# Nanobody variants against a flavin reductase

The target is flavin reductase from Micromonospora.

Target sequence: MPRYRPHVAARPSWRCRVCGVAWPCSPARLALLGEYRHDRTALLIYLGTLLHEAMTDLAGLSERASPPSRPGGREAPGELSHRFLTWAKARDS

Starting nanobody, numbered sequentially along the chain: EVQLVESGGGVVQPGGSLRLSCAASGFSISDSLLYWYRQAAGIERELIASINFPGKTKYVDSVKGRFTISRDNSENTMYLQMNSLRAEDTGLYYCAAITLTDDRPGALYWGQGTLVTVSS

The two are predicted to dock like this:
């Protein structure tokens, strides 16, 4: 029976709620690789969904009208994409 | 081999409408995160609209209610319908895609941009 707090992102900052570093942190990456060890495509789709939310959170986009724009993250879209997806890249196995 | 090609830009009066297209080749947009950015003179490129894999859309406040992002997976093309255009909407409009399931997951591709000029 697991008793640890999962390493999940805080929104809208997308920092790990446990470590405080940019999510996904190393423990989150390891947990996800283990959980999806038999379906790397599903992992990439899931992370892509989270990347979409992170990009729009950090850029201040919303489905509803937002109050005054806040300082968006200065992370370029390529840097954010790399942060979320590149470590999960599957090589032909 | 991956390409994004924007079209539909032009000169329009305030209050007018334009429809931008972003035709993709070399990958499927159905498996991609898709974006419109714009860049006004002297300003860094701004994300203005997005559509994710299931079709959820988001907009920057300044275009909400006036612009609509959409896609047609059978034509492998994304669109931006721009209504009620204002002078402040003038700029280069770029489409962008992040691929999720090809050989390079997370790869970011850009179009060359299409110019939209709103002037009275």

All structures and binding changes here are computed predictions, not measurements.

## S50W

S50W is likely to be detrimental to binding, relative to the starting design. The binder's S50, in CDR2, hydrogen bonds to target H52. With tryptophan there is no reliable pose, probably because the large ring does not fit where the small hydroxyl sits.

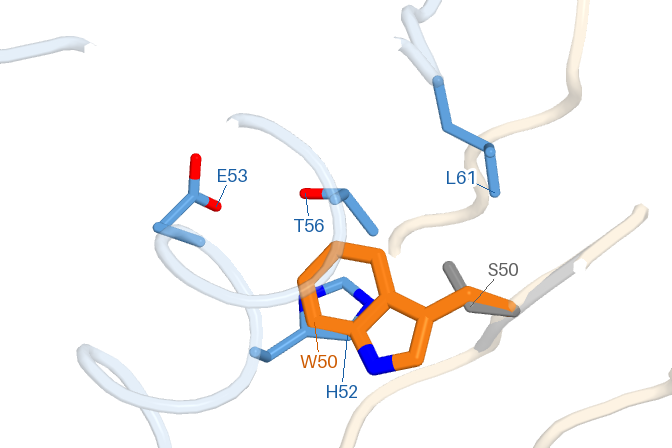
S50W overlaid on the earlier pose, with the old side chain gray, the new one orange and target H52, E53, T56 and L61 blue. In every panel, a dashed line is a polar contact in that particular model; some don't hold up in repeat predictions, and the text doesn't count them.

## L100F

Introduced into this binder, L100F is a predicted setback for binding. In CDR3, L100 rests against target G48 and L85. The variant cannot be placed with confidence, which suggests that a rigid ring fits poorly against these helical residues.

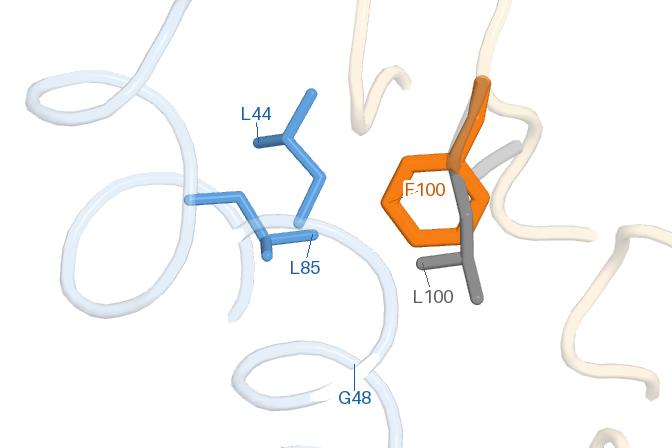
L100F overlaid on the earlier pose, beside target L44, G48 and L85.

## I98L

The binder bearing I98L is predicted to underperform the current lead, still the starting design. Its CDR3 residue I98 contacts target L51, M55 and S81, whereas leucine leaves the pose uncertain. The two side chains are equal in size, so the position of the branch probably matters.

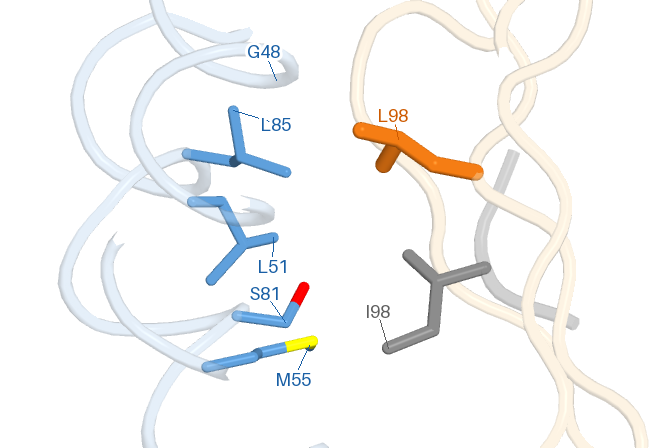
I98L with target L51, M55, S81 and L85.

## K58L

K58L, compared with the current lead, is predicted to reduce affinity. In CDR2, K58 forms a salt bridge with target E53, hydrogen bonds to T56 and lies against H52, L61 and S62. Leucine gives no dependable pose. Losing the polar bonds plausibly outweighs any relief from the nearby positive charge of target R11.

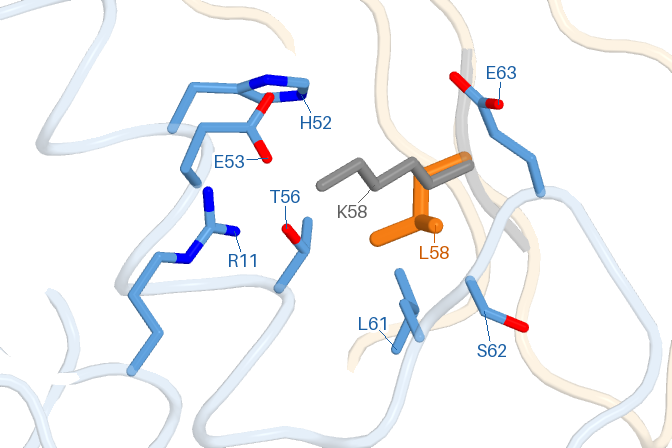
K58L overlaid on the earlier pose, near target R11, H52, E53 and T56.

## D103S

Introduced into the binder, D103S leaves predicted affinity about the same. The CDR3 aspartate only grazes target K89, and serine makes no lasting contact, so little seems to depend on this side chain. The mutation is not kept.

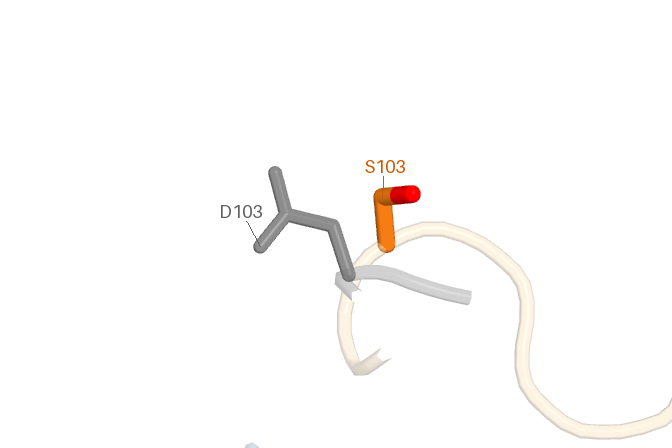
D103S, with no target residue close enough to draw.

## D102L

D102L is expected to make the nanobody bind better. Aspartate at this CDR3 position has no consistent partner, while leucine settles against target R40, probably using the nonpolar stretch of the arginine side chain. This variant becomes the current lead.

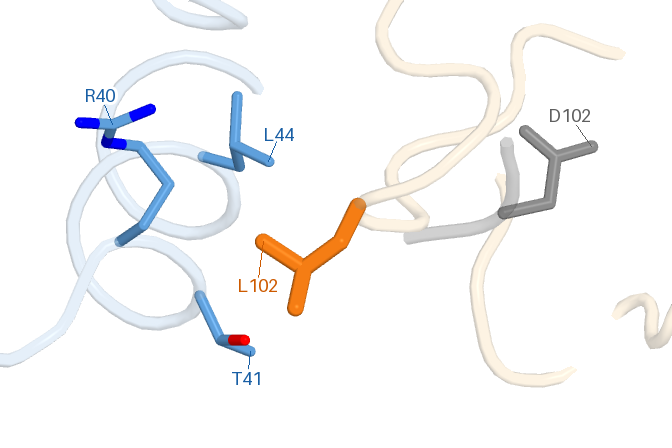
D102L with the old binder overlaid on the new pose, beside target R40, T41 and L44.

## P105A

P105A is likely to benefit binding, relative to the current lead. Alanine keeps this CDR3 position's contacts with target L44 and K89, and binder L102 gains a backbone-to-backbone hydrogen bond with target A90. Removing the proline ring may let the loop adjust enough to form it. P105A is carried forward.

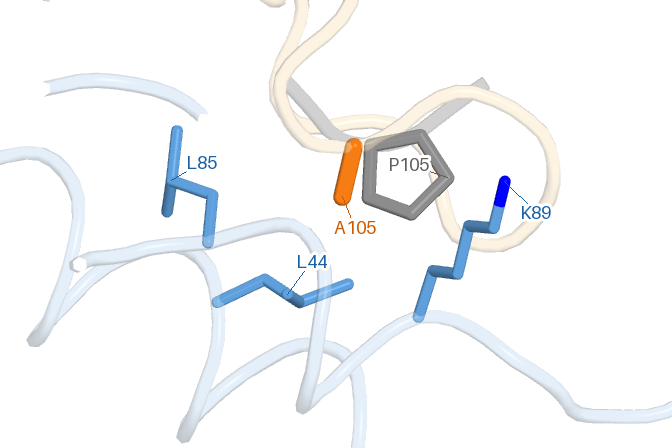
P105A with target L44, L85 and K89.

## L102Y

In this binder, L102Y is a large predicted setback. Tyrosine touches target A90 but loses both the backbone bond to it and the contact with R40. Elsewhere, binder Y37 gains contact with target P77, but binder L47 and K58 leave target L61, and K58 loses its hydrogen bond to target T56. The bulkier ring appears to disturb the wider interface.

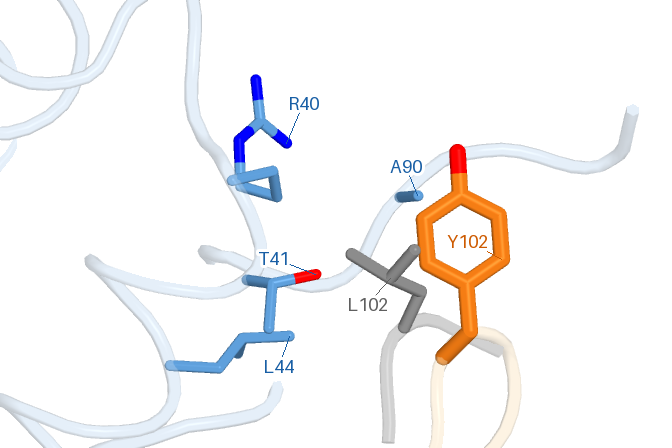
L102Y with target R40, T41, L44 and A90.

## K58L again

The binder bearing K58L, now alongside D102L and P105A, is predicted to fall far short of the current lead. Leucine still touches target H52 and T56, but the E53 salt bridge, T56 hydrogen bond and L61 contact are gone. Nonpolar contact seems a poor substitute for lysine's charged tip.

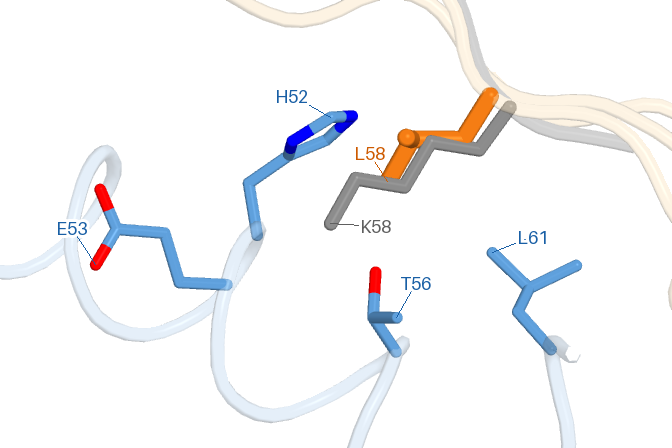
K58L with target H52, E53, T56 and L61.

## L108W

L108W, compared with the current lead, is predicted to lower affinity. Tryptophan keeps this CDR3 position's contact with target P77 and also reaches M55. Binder L102 gains target L44, while framework residue V60 loses target L61. The contacts alone do not clearly explain the decline.

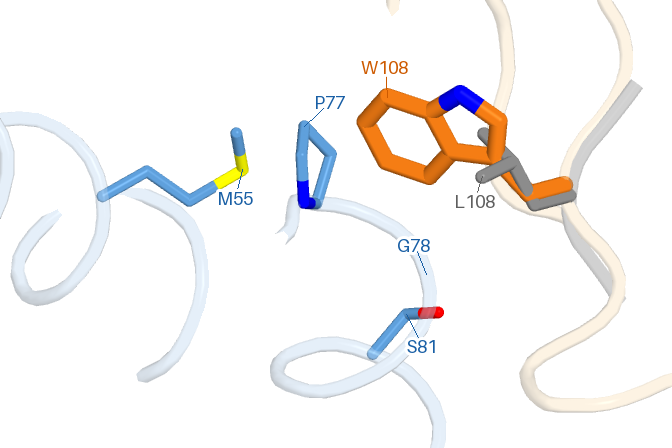
L108W with target M55, P77, G78 and S81.

## Y35F

Introduced into the binder, Y35F improves predicted affinity. Both rings at this CDR1 position lie against target M55, so no new contact accounts for the gain. One possibility is that the tyrosine hydroxyl is costly to bury beside methionine. Y35F joins the current lead.

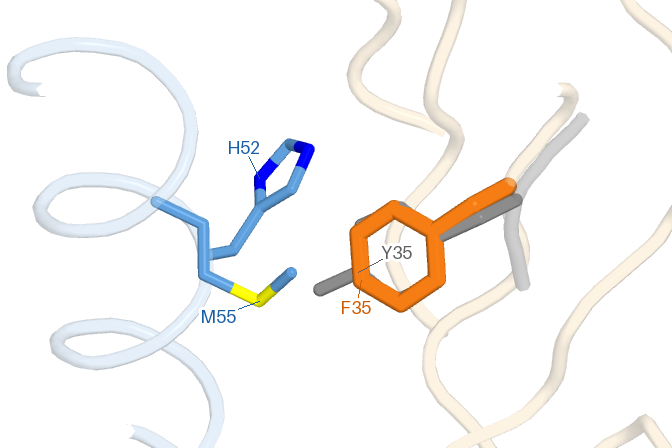
Y35F with target H52 and M55.

## S50V

S50V is expected to make the nanobody bind far worse. Valine touches target H52 but cannot hydrogen bond to it, and the pose shifts. Binder L33 loses target H52, and binder L47 and V60 lose target L61, although L47 picks up target M55. Together with S50W, this suggests that the site needs a small polar side chain.

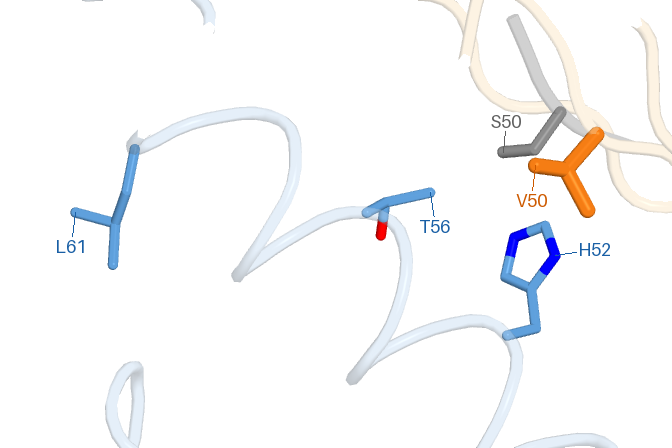
S50V with target H52, T56 and L61.

## F53I

F53I is likely to be neutral for binding, relative to the current lead. In CDR2, F53 leans on target I45, whereas isoleucine holds no stable contact. That interaction appears dispensable, and the current lead keeps F53.

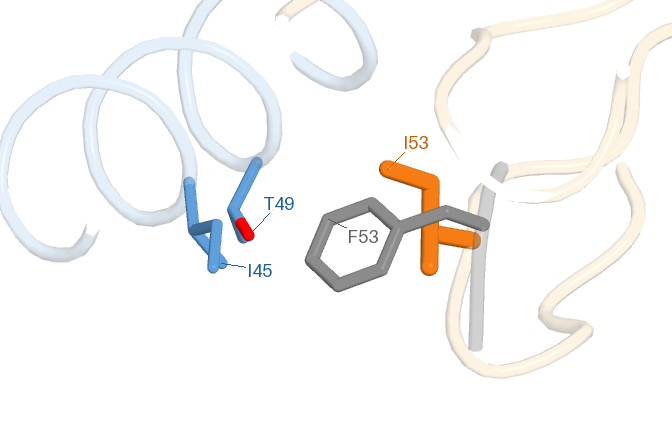
F53I with target I45 and T49.

## L100M

Introduced into this binder, L100M is a setback for modelled binding. Methionine retains the contacts with target G48 and L85. Binder E44 gains a salt bridge to target R74, and binder F53 reaches target G48, so the contacts leave the loss unexplained. Given L100F as well, leucine's shape may simply fit best.

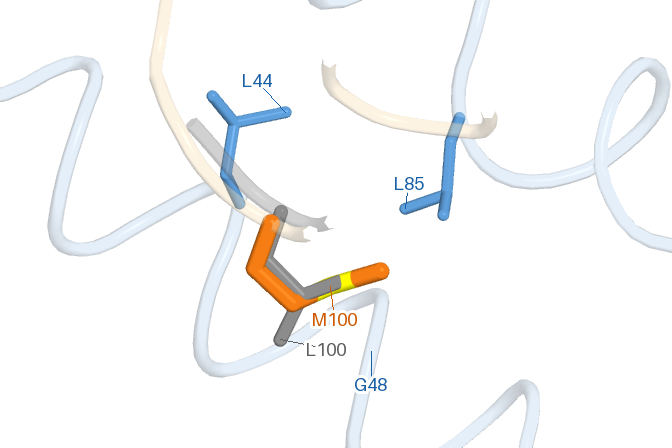
L100M with target L44, G48 and L85.

## F53I and P54F

The binder bearing F53I and P54F is predicted to outperform the current lead. In CDR2, I53 touches target I45 as F53 does, and F54 covers target I45 and T49, where proline has no regular contact. Since F53I alone is neutral, the new ring probably supplies the gain, though P54F is not tested separately. Both mutations are kept.

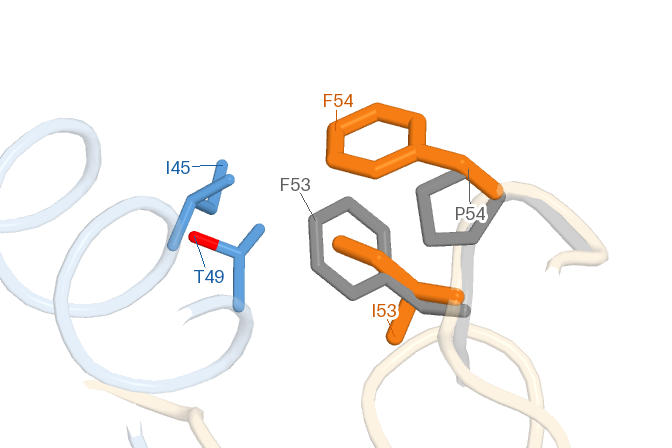
F53I and P54F with target I45 and T49.

## F35Y and K58L

F35Y with K58L, compared with the current lead, is predicted to reduce affinity. The restored tyrosine still meets target M55. Binder L58 touches target H52 and T56 but lacks the salt bridge to E53 and the hydrogen bond to T56. Earlier comparisons disfavor both residues, but their shares of this loss cannot be separated.

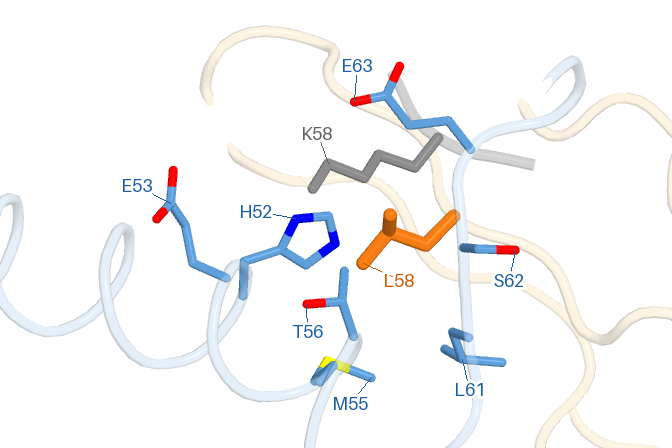
K58L with target H52, E53, M55 and T56.

## L33T and A105S

Together, L33T and A105S severely compromise predicted affinity. In the current lead, L33 of CDR1 sits against target G48, L51 and H52, and A105 of CDR3 against target L44 and K89. The variant has no trustworthy pose. Both mutations bring hydroxyls to largely nonpolar contacts, and either or both could be responsible.

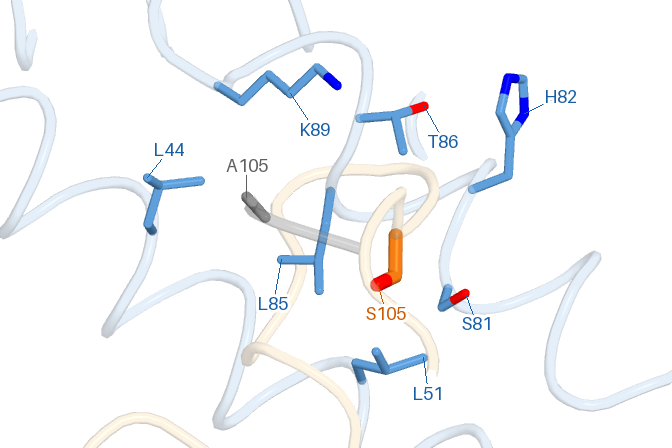
A105S overlaid on the earlier pose, near target L44, L85, T86 and K89.

## Final design

The best design carries Y35F, F53I, P54F, D102L and P105A. It is predicted to bind far better than the start, with a confidently modelled interface.

Final sequence: EVQLVESGGGVVQPGGSLRLSCAASGFSISDSLLFWYRQAAGIERELIASINIFGKTKYVDSVKGRFTISRDNSENTMYLQMNSLRAEDTGLYYCAAITLTLDRAGALYWGQGTLVTVSS

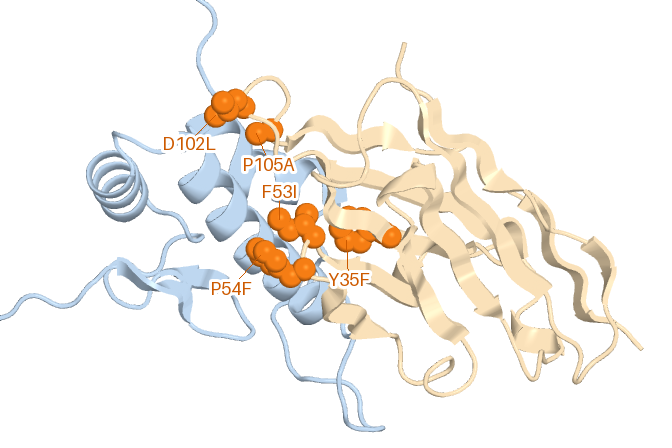
The final complex, with the target pale blue, the binder pale orange and side chains that differ from the start as orange spheres.

## What this target wants from a binder

The predictions favor closely fitted nonpolar side chains along the target's helices. Binder L33, I98 and L100 cover the patch around target G48, L51, M55 and L85, and F35 meets target M55. Binder F54 adds a ring over target I45 and T49. In CDR3, the preferred residues are leucine at 102, against target R40 and A90, and alanine at 105, against target L44 and K89. Binder L108 and W110 rest on target P77.

They also favor two polar anchors in CDR2: a small serine at 50 to hydrogen bond with target H52, and lysine at 58 to engage target E53 and T56. Binder positions 53 and 103 tolerate the substitutions tried.

The predictions disfavor hydrophobic replacements for either anchor, aromatic rings at binder positions 100, 102 and 108, and the polar pair L33T and A105S. Even the conservative I98L and L100M lower predicted affinity, so shape appears to matter as well as hydrophobicity.